User: The target is a STAS/SEC14 domain-containing protein from an unclassified Balneola: MYELEFKSHDEIEILEVVATGKLNLESAIEISSKSREKAHNLGYQLLKDLSKLELNAGILQVMEFFDPQKNEKLNIKHKYVITALFVEGSKIDYWKFWETVASNNGLVSKIFMDKEKAFKWLQNKAEEKQK
The starting binder is a nanobody: DVQLVESGGGLVQPGGSLRLSCAASGRTFSRLVMGWFRQAPGKEREFVVAILPLDYTYDAVSLEGRFTISRDNAKNTVYLQINSLRPEDTAVYYCASFELNYDVTSFKEENYDYWGQGTLVTVSS

The two are predicted to dock like this:
């Protein structure tokens, strides 16, 4: 079970989502699709606060999330949505691996242990994209 | 059981490059996480880099990308390319491996089940 709280930062065009509860394959799919769809509809970049999630998945499940044979519902829409992931430092190995796999699958994302740095990164990426 | 044998260590000059090899024997090579650790004299063994099934890689942040891992599944061999060598890279380099399972969330030393004997790299100024 998981819950999402969305916070729109209209002046900087960033959608913040705060996820709580358990992260497993099913919730990862739903969090990704719901957050990307909403960011797309607003035309905003995405900041995911994942620091409060309880990991109910290991590195093996990250590989399964991106494997079409293991995740038939995987249809990553709106890959262009630049995403910053704010994560808990004690789980950095897991999230650094996620960052690597996401990049290999065409997502533009980066992990952060500092929420202000995540916001700044997204704003810099918006400026680069406008070039 | 998996057996790991490192090779390619030796004496190199600062700024040089070296390629280490780790030959693996046993079943399921393609399903293993293969990693490199190193231990400098008088220091604790530290993680360097790992390569996972489907060639995903993960490296230690402190090494600034100077260490590149690759694998050749046909030869059951993993390679460590070390560039821009520095005297502080002097260490015994160990190849290690384990099979992923549902509970693994890190690449810390305690997760590795199989270890090679080590190969010495000396960077002499």
Where do they meet?

Advisor: Every structure and outcome here is computed, and none is measured. Numbering is sequential along each chain, with no antibody scheme.

The site centers on a hydrophobic helical patch: target I59, L60, M63, F97 and V101. In the binder's CDR2, L52 rests on target F97, Y56 covers target M63, F97 and V101, and Y58 reaches the charged target residues D93 and K96. In CDR3, Y102 meets target L60, S106 meets target D93, F107 lies against target I59 and F97, and V104 hydrogen-bonds backbone to backbone with target I59.

User: What does T105P+F107E do to the binder?

Advisor: It is predicted to be damaging. T105 only grazes the target, while F107 covers target I59 and F97. The mutant cannot be placed reliably, so its contacts are unknown. Glutamate probably suits that oily surface poorly, though proline's restricted backbone could also matter.

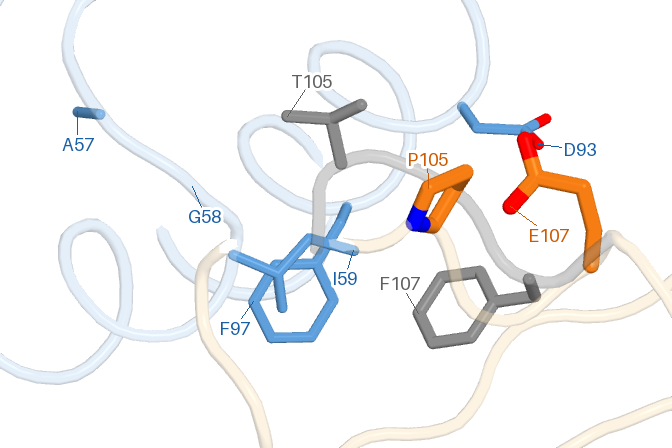
T105P+F107E overlaid on the earlier pose near target I59, D93 and F97, with old side chains gray, new ones orange and target residues blue. These views use one predicted model apiece and draw its polar contacts as dashes; the text follows the consensus of the predictions, so the two can differ.

User: And Y58W+L100Y?

Advisor: This mutant scores below the start, and its binding mode is uncertain. Tryptophan lacks the hydroxyl of Y58, which hydrogen-bonds to target D93. L100, in CDR3, only brushes target I59 and M63. Either larger ring might crowd the interface.

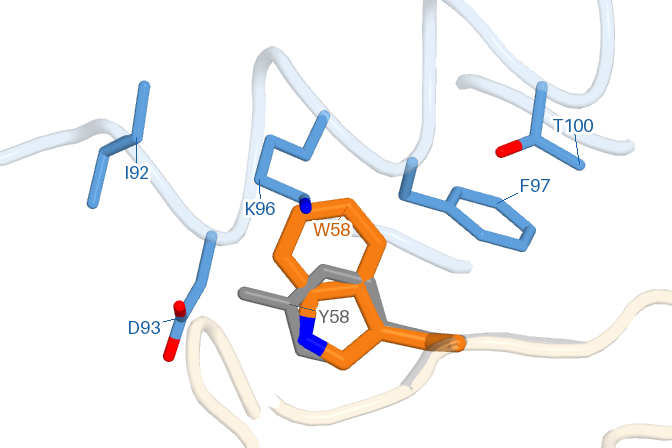
Y58W superimposed on the earlier pose beside target D93, K96 and F97.

User: How about L54Y+T57S+Y58D+L100D?

Advisor: Predicted affinity is lower than for the start, with no dependable pose. L54 and T57 have only slight contacts to lose. The aspartates are plausible culprits, since one brings negative charge toward target D93 and the other toward hydrophobic target I59 and M63.

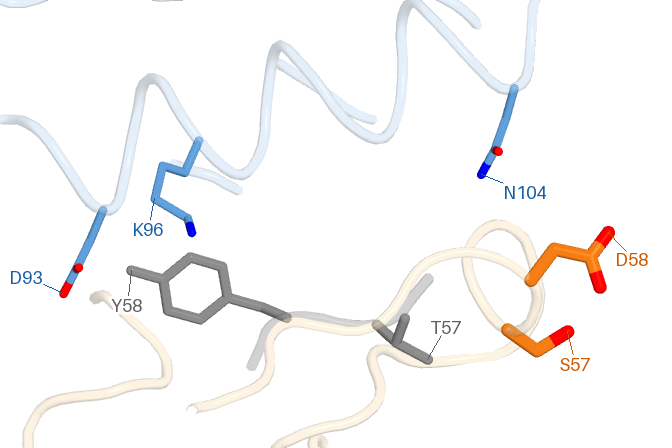
Y58D+T57S on the earlier pose, with target D93, K96 and N104.

User: What happens with L100Y+Y102R?

Advisor: The pair is predicted to diminish binding. Y102 lies against target L60, and a flexible, charged arginine may be a poor partner for leucine. No trustworthy complex emerges, and the effect of L100Y cannot be separated.

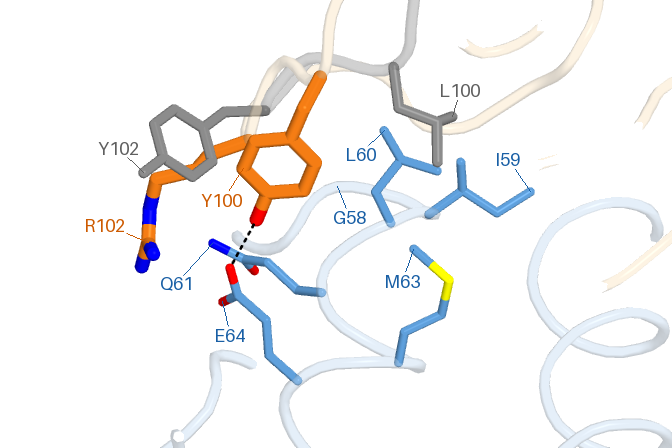
Y102R+L100Y near target I59, L60, Q61 and M63.

User: What about Y56M+Y58G+Y102H+S106A?

Advisor: It is computed to be unfavorable, and the binder's placement is unresolved. Tyrosines that cover target L60, M63, K96 and F97 are replaced together, and S106 loses its hydroxyl beside target D93. Reduced packing is a reasonable guess.

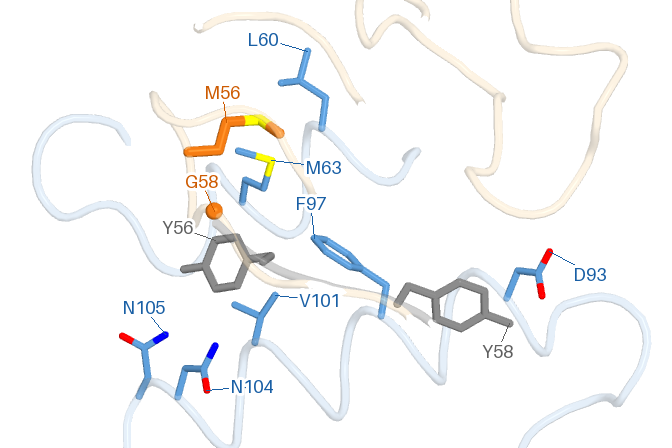
Y56M+Y58G laid over the earlier pose, with target M63, D93, F97 and V101.

User: How does D59K+Y102F+T105N+S106Y fare?

Advisor: It scores below the start and has no clear docking position. D59K puts a positive charge near target K96, and S106Y adds bulk against target D93. Either might hurt, but the swaps at 102 and 105 cloud the attribution.

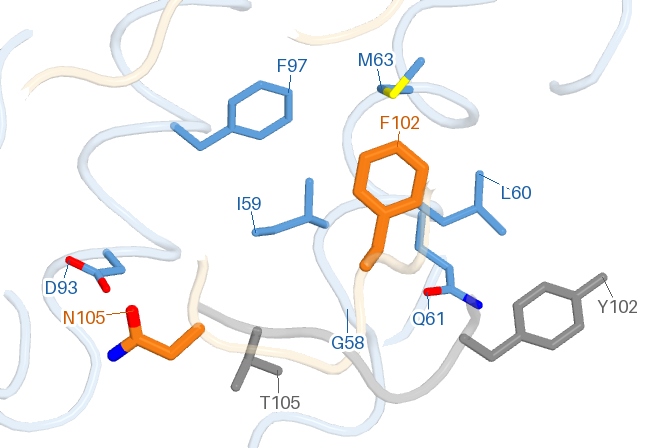
Y102F+T105N on the earlier pose, near target I59, L60 and D93.

User: And L54A+Y56F+Y58S+Y102L?

Advisor: Predicted affinity is lower. All four side chains shrink, which may leave target L60, M63 and K96 less well covered. Without a reliable structure, that remains an inference.

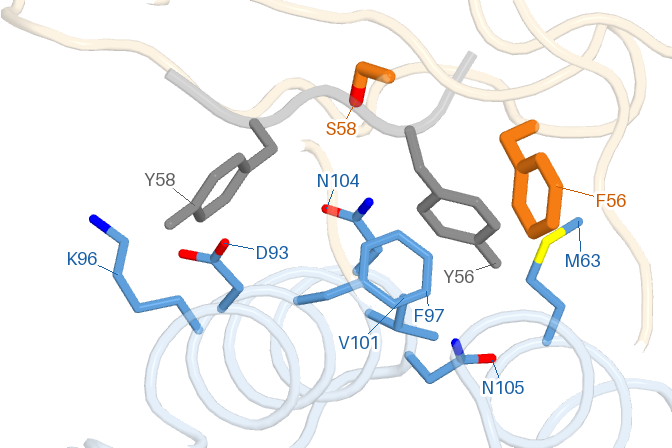
Y56F+Y58S overlaid on the earlier pose, with target M63, D93, K96 and F97.

User: What comes of P53N+Y58W+T105L+K108N?

Advisor: The set is predicted to be damaging, and its new contacts cannot be read. P53, T105 and K108 touch the target only lightly in the start. Losing proline could loosen CDR2, while replacing Y58 and K108 takes polar partners from target D93.

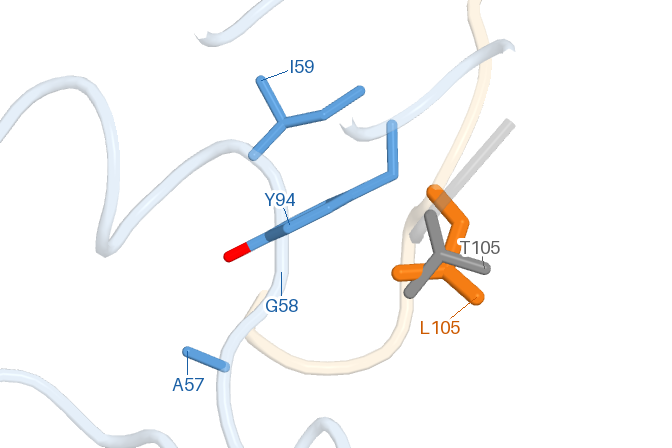
T105L beside target A57, G58, I59 and Y94.

User: What about D59N+Y102F?

Advisor: It is predicted to be tolerated, about level with the start, which remains the running best. Binder position 59 loses its faint contact with target K96. F102 leans on target Q61 where Y102 meets target L60, suggesting that the hydroxyl is dispensable here.

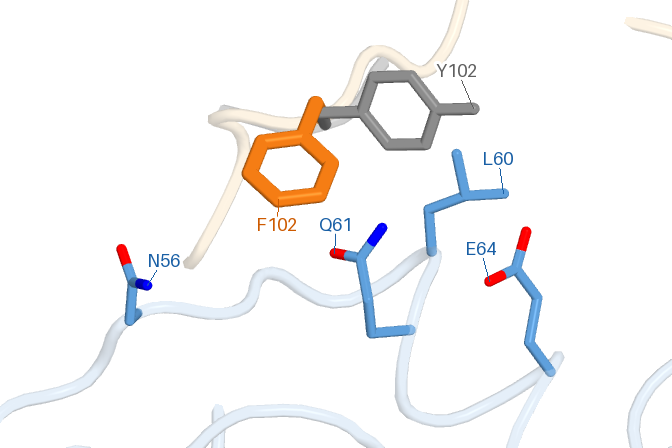
Y102F with target N56, L60, Q61 and E64.

User: And T57N+S106K?

Advisor: This pair scores below the start, with no settled pose. T57 only skims target T100. Lysine might seem a natural partner for target D93, but the space S106 occupies may be too tight for it.

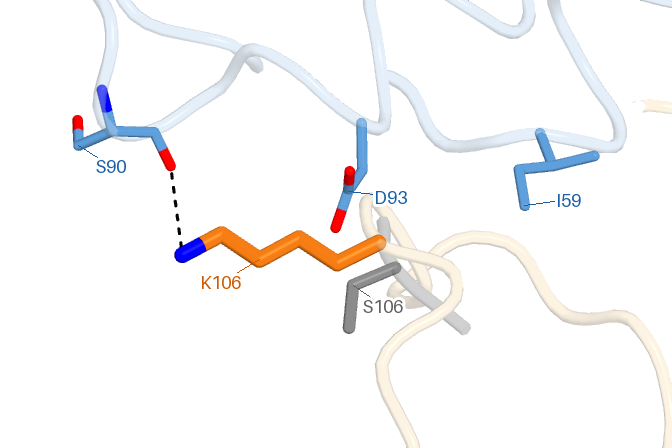
S106K near target I59, S90 and D93.

User: What does Y58N+S106L do?

Advisor: It is computed to be unfavorable. Both original residues contact target D93, and the mutant gives no credible arrangement to compare. Asparagine may fall short of tyrosine's reach, and leucine offers a carboxylate no hydrogen bond.

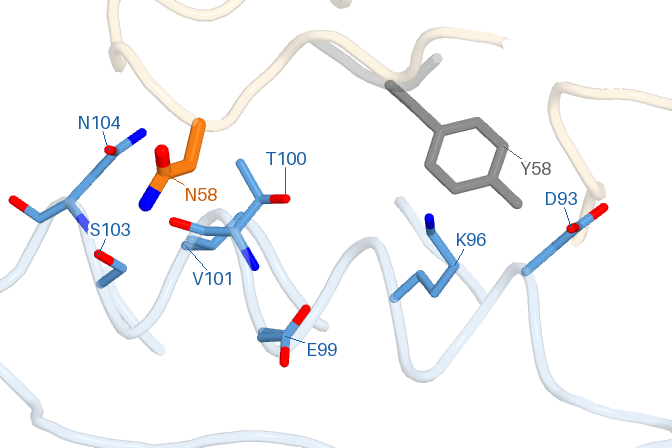
Y58N superimposed on the earlier pose, with target D93, K96 and T100.

User: How about L54R+D103Y?

Advisor: Predicted affinity is far higher, and this mutant becomes the running best. L54 hardly reaches target M63, whereas R54 forms a salt bridge with target D67. D103 has no lasting contact, whereas Y103 rests on target N56, and neighboring Y102 gains contact with target A57. Both swaps appear to extend the interface onto target loops, so neither takes sole credit.

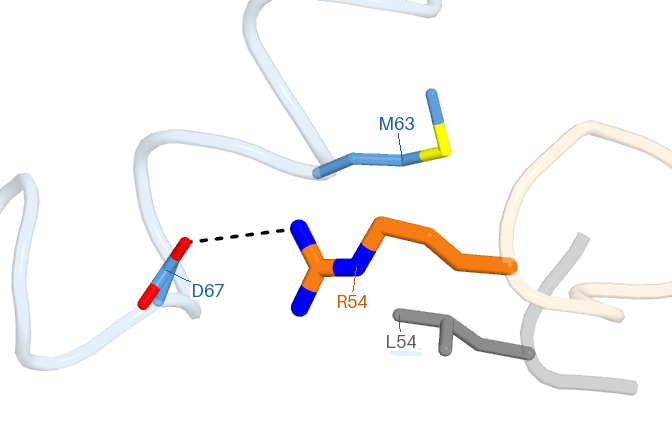
L54R with target M63 and D67.

User: Building on that, what does Y56F+L100F do?

Advisor: It scores far below the running best and cannot be positioned with confidence. Y56 loses its hydroxyl near target M63, F97 and V101. L100 now fits against target I59 and L60, where a rigid ring might be too bulky, but either swap could be responsible.

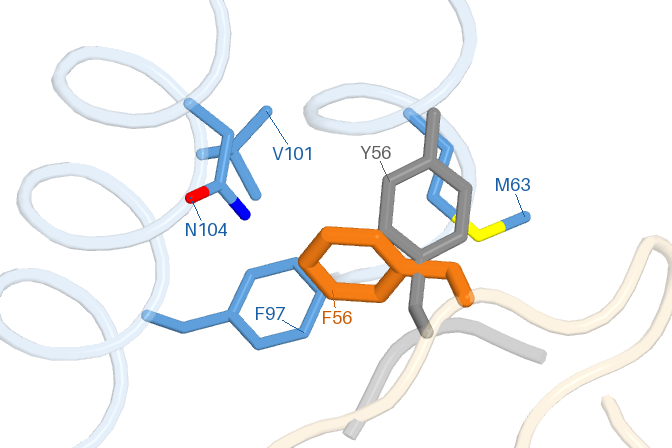
Y56F among target M63, F97, V101 and N104.

User: And L100F+Y102F+V104T+K108R?

Advisor: This mutant is predicted to diminish binding sharply. F100 keeps target I59 and L60 and adds target M63. F102 and T104 preserve the backbone hydrogen bonds to target G58 and I59, R108 stays marginal, and T105 gains target L55. These contacts do not explain the drop. L100F is shared with the previous mutant, which makes it a suspect without isolating it.

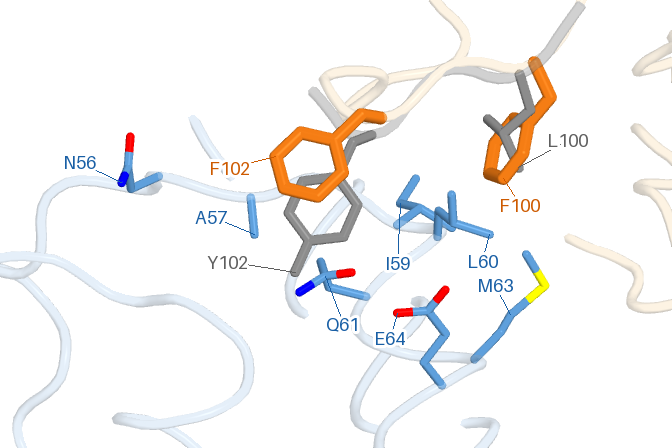
Y102F+L100F near target A57, I59, L60, Q61 and M63.

User: What about S30D+V104T?

Advisor: The pair is predicted to be advantageous and is carried into the running best. Position 30, in CDR1, has no stable target contact before or after. T104 keeps valine's backbone hydrogen bond to target I59, and L52 picks up target M63. Threonine retains valine's branched shape while adding polarity, but the contacts offer no clear cause for the gain.

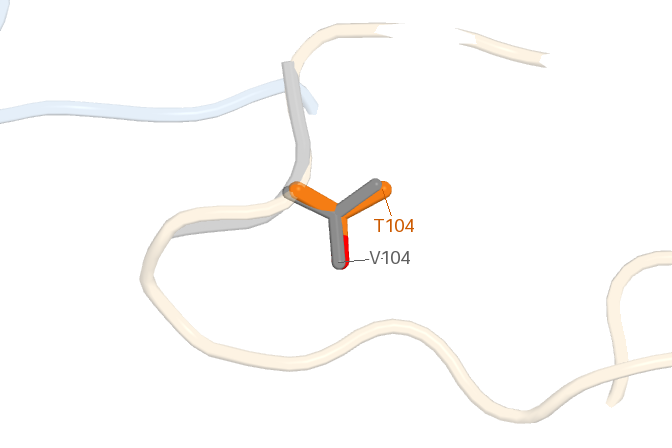
V104T, with no target residue close enough to be drawn.

User: How does L52I+R54Y+Y56I+Y102N fare?

Advisor: Predicted affinity is much lower than for the running best. Y54 lies on target M63 in place of the salt bridge to target D67. I52 loses target M63, and I56 trades target V101 for T100. N102 keeps its backbone bond to target G58 but leaves target Q61. Y58 and Y103 also slip off target F97 and N56, respectively. The lost charge pair and thinner packing probably both contribute.

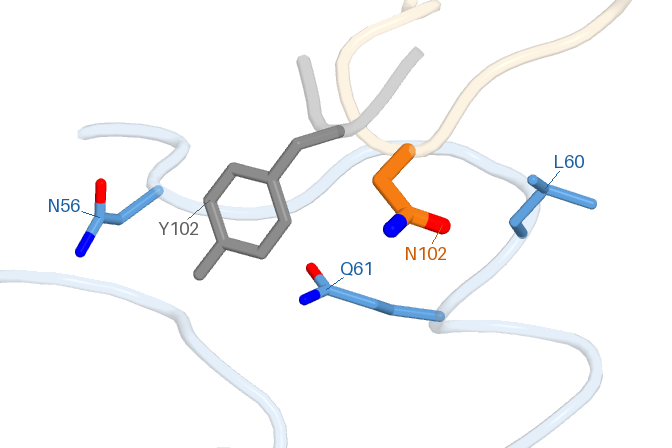
Y102N beside target N56, L60 and Q61.

User: What happens with L32Y+L52F?

Advisor: It is computed to be about neutral, so the running best stands. Position 32, in CDR1, makes no consistent contact either way. F52 keeps target F97 and exchanges target M63 for I59. P53 now meets target M63, R54 hydrogen-bonds to that residue's backbone, and S106 hydrogen-bonds to target D93. Meanwhile Y58 lets go of target D93 and F97, so gains and losses may cancel.

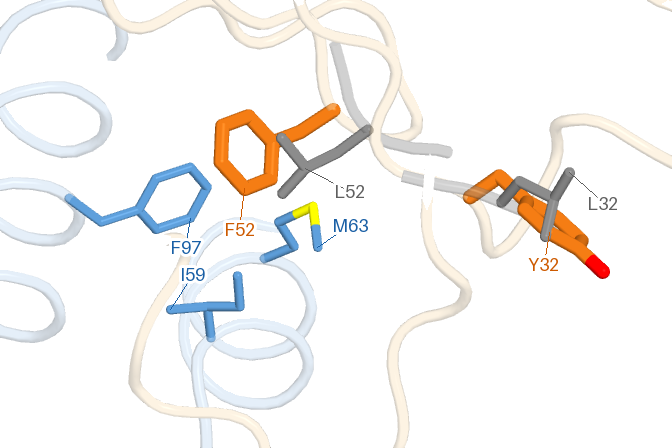
L52F+L32Y with target I59, M63 and F97.

User: And L32Y+L52F+Y56I+N111S?

Advisor: This mutant is predicted to boost binding and becomes the running best. F52 again spans target I59 and F97, with P53 and R54 engaging target M63. I56 holds target M63 and F97 but gives up target V101, and Y58 moves from target D93 and F97 to T100. Neither Y32 nor S111 has a steady contact.

Only Y56I+N111S distinguishes this from the previous mutant. A smaller residue at 56 may accommodate the larger F52, although N111S could contribute indirectly. Y56I also occurs in a strongly unfavorable mutant, so its neighbors may matter.

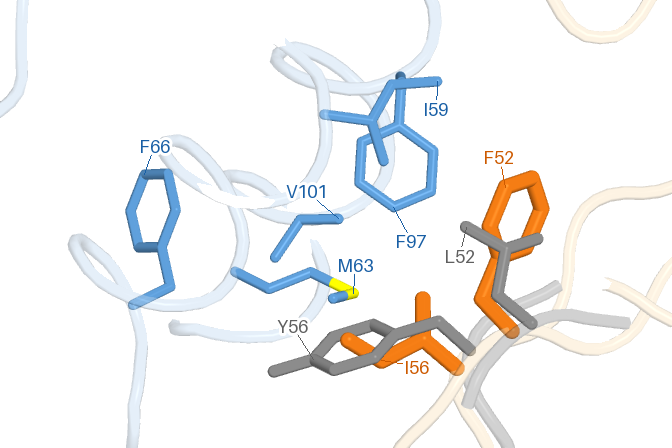
Y56I+L52F among target I59, M63, F66, F97 and V101.

User: Which design is best overall?

Advisor: The one carrying S30D+L32Y+L52F+L54R+Y56I+D103Y+V104T+N111S. It scores far above the start, and its interface is predicted with confidence.

Its sequence is: DVQLVESGGGLVQPGGSLRLSCAASGRTFDRYVMGWFRQAPGKEREFVVAIFPRDITYDAVSLEGRFTISRDNAKNTVYLQINSLRPEDTAVYYCASFELNYYTTSFKEESYDYWGQGTLVTVSS

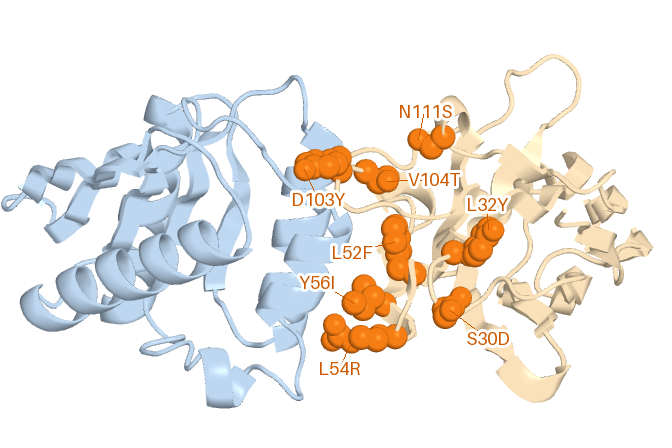
The whole final complex, with the target pale blue, the binder pale orange and side chains that differ from the start as orange spheres.

User: What does this target want from a binder?

Advisor: The predictions favor closely fitted hydrophobic side chains over target I59, L60, M63 and F97, supplied by binder F52, P53, I56, L100 and F107. They also favor a CDR3 whose backbone pairs with the target's: Y102 with target G58, T104 with target I59, and T105 with target Y94.

Around that core, they favor arginine at binder 54, which in the final design lies against target D67 and hydrogen-bonds to the backbone of target M63. Aromatic rings suit binder 102 and 103, beside target A57 and N56, and tyrosine suits 58, against target K96 and T100. Target D93 takes polar partners: hydrogen bonds from small S106 and the F107 backbone, and a salt bridge from K108.

The predictions argue against acidic residues on the hydrophobic patch, rings at binder 100, bulky residues at 106, replacing Y58, and removing the ring at 102. Every mutant combines swaps, so these preferences are inferred from combinations.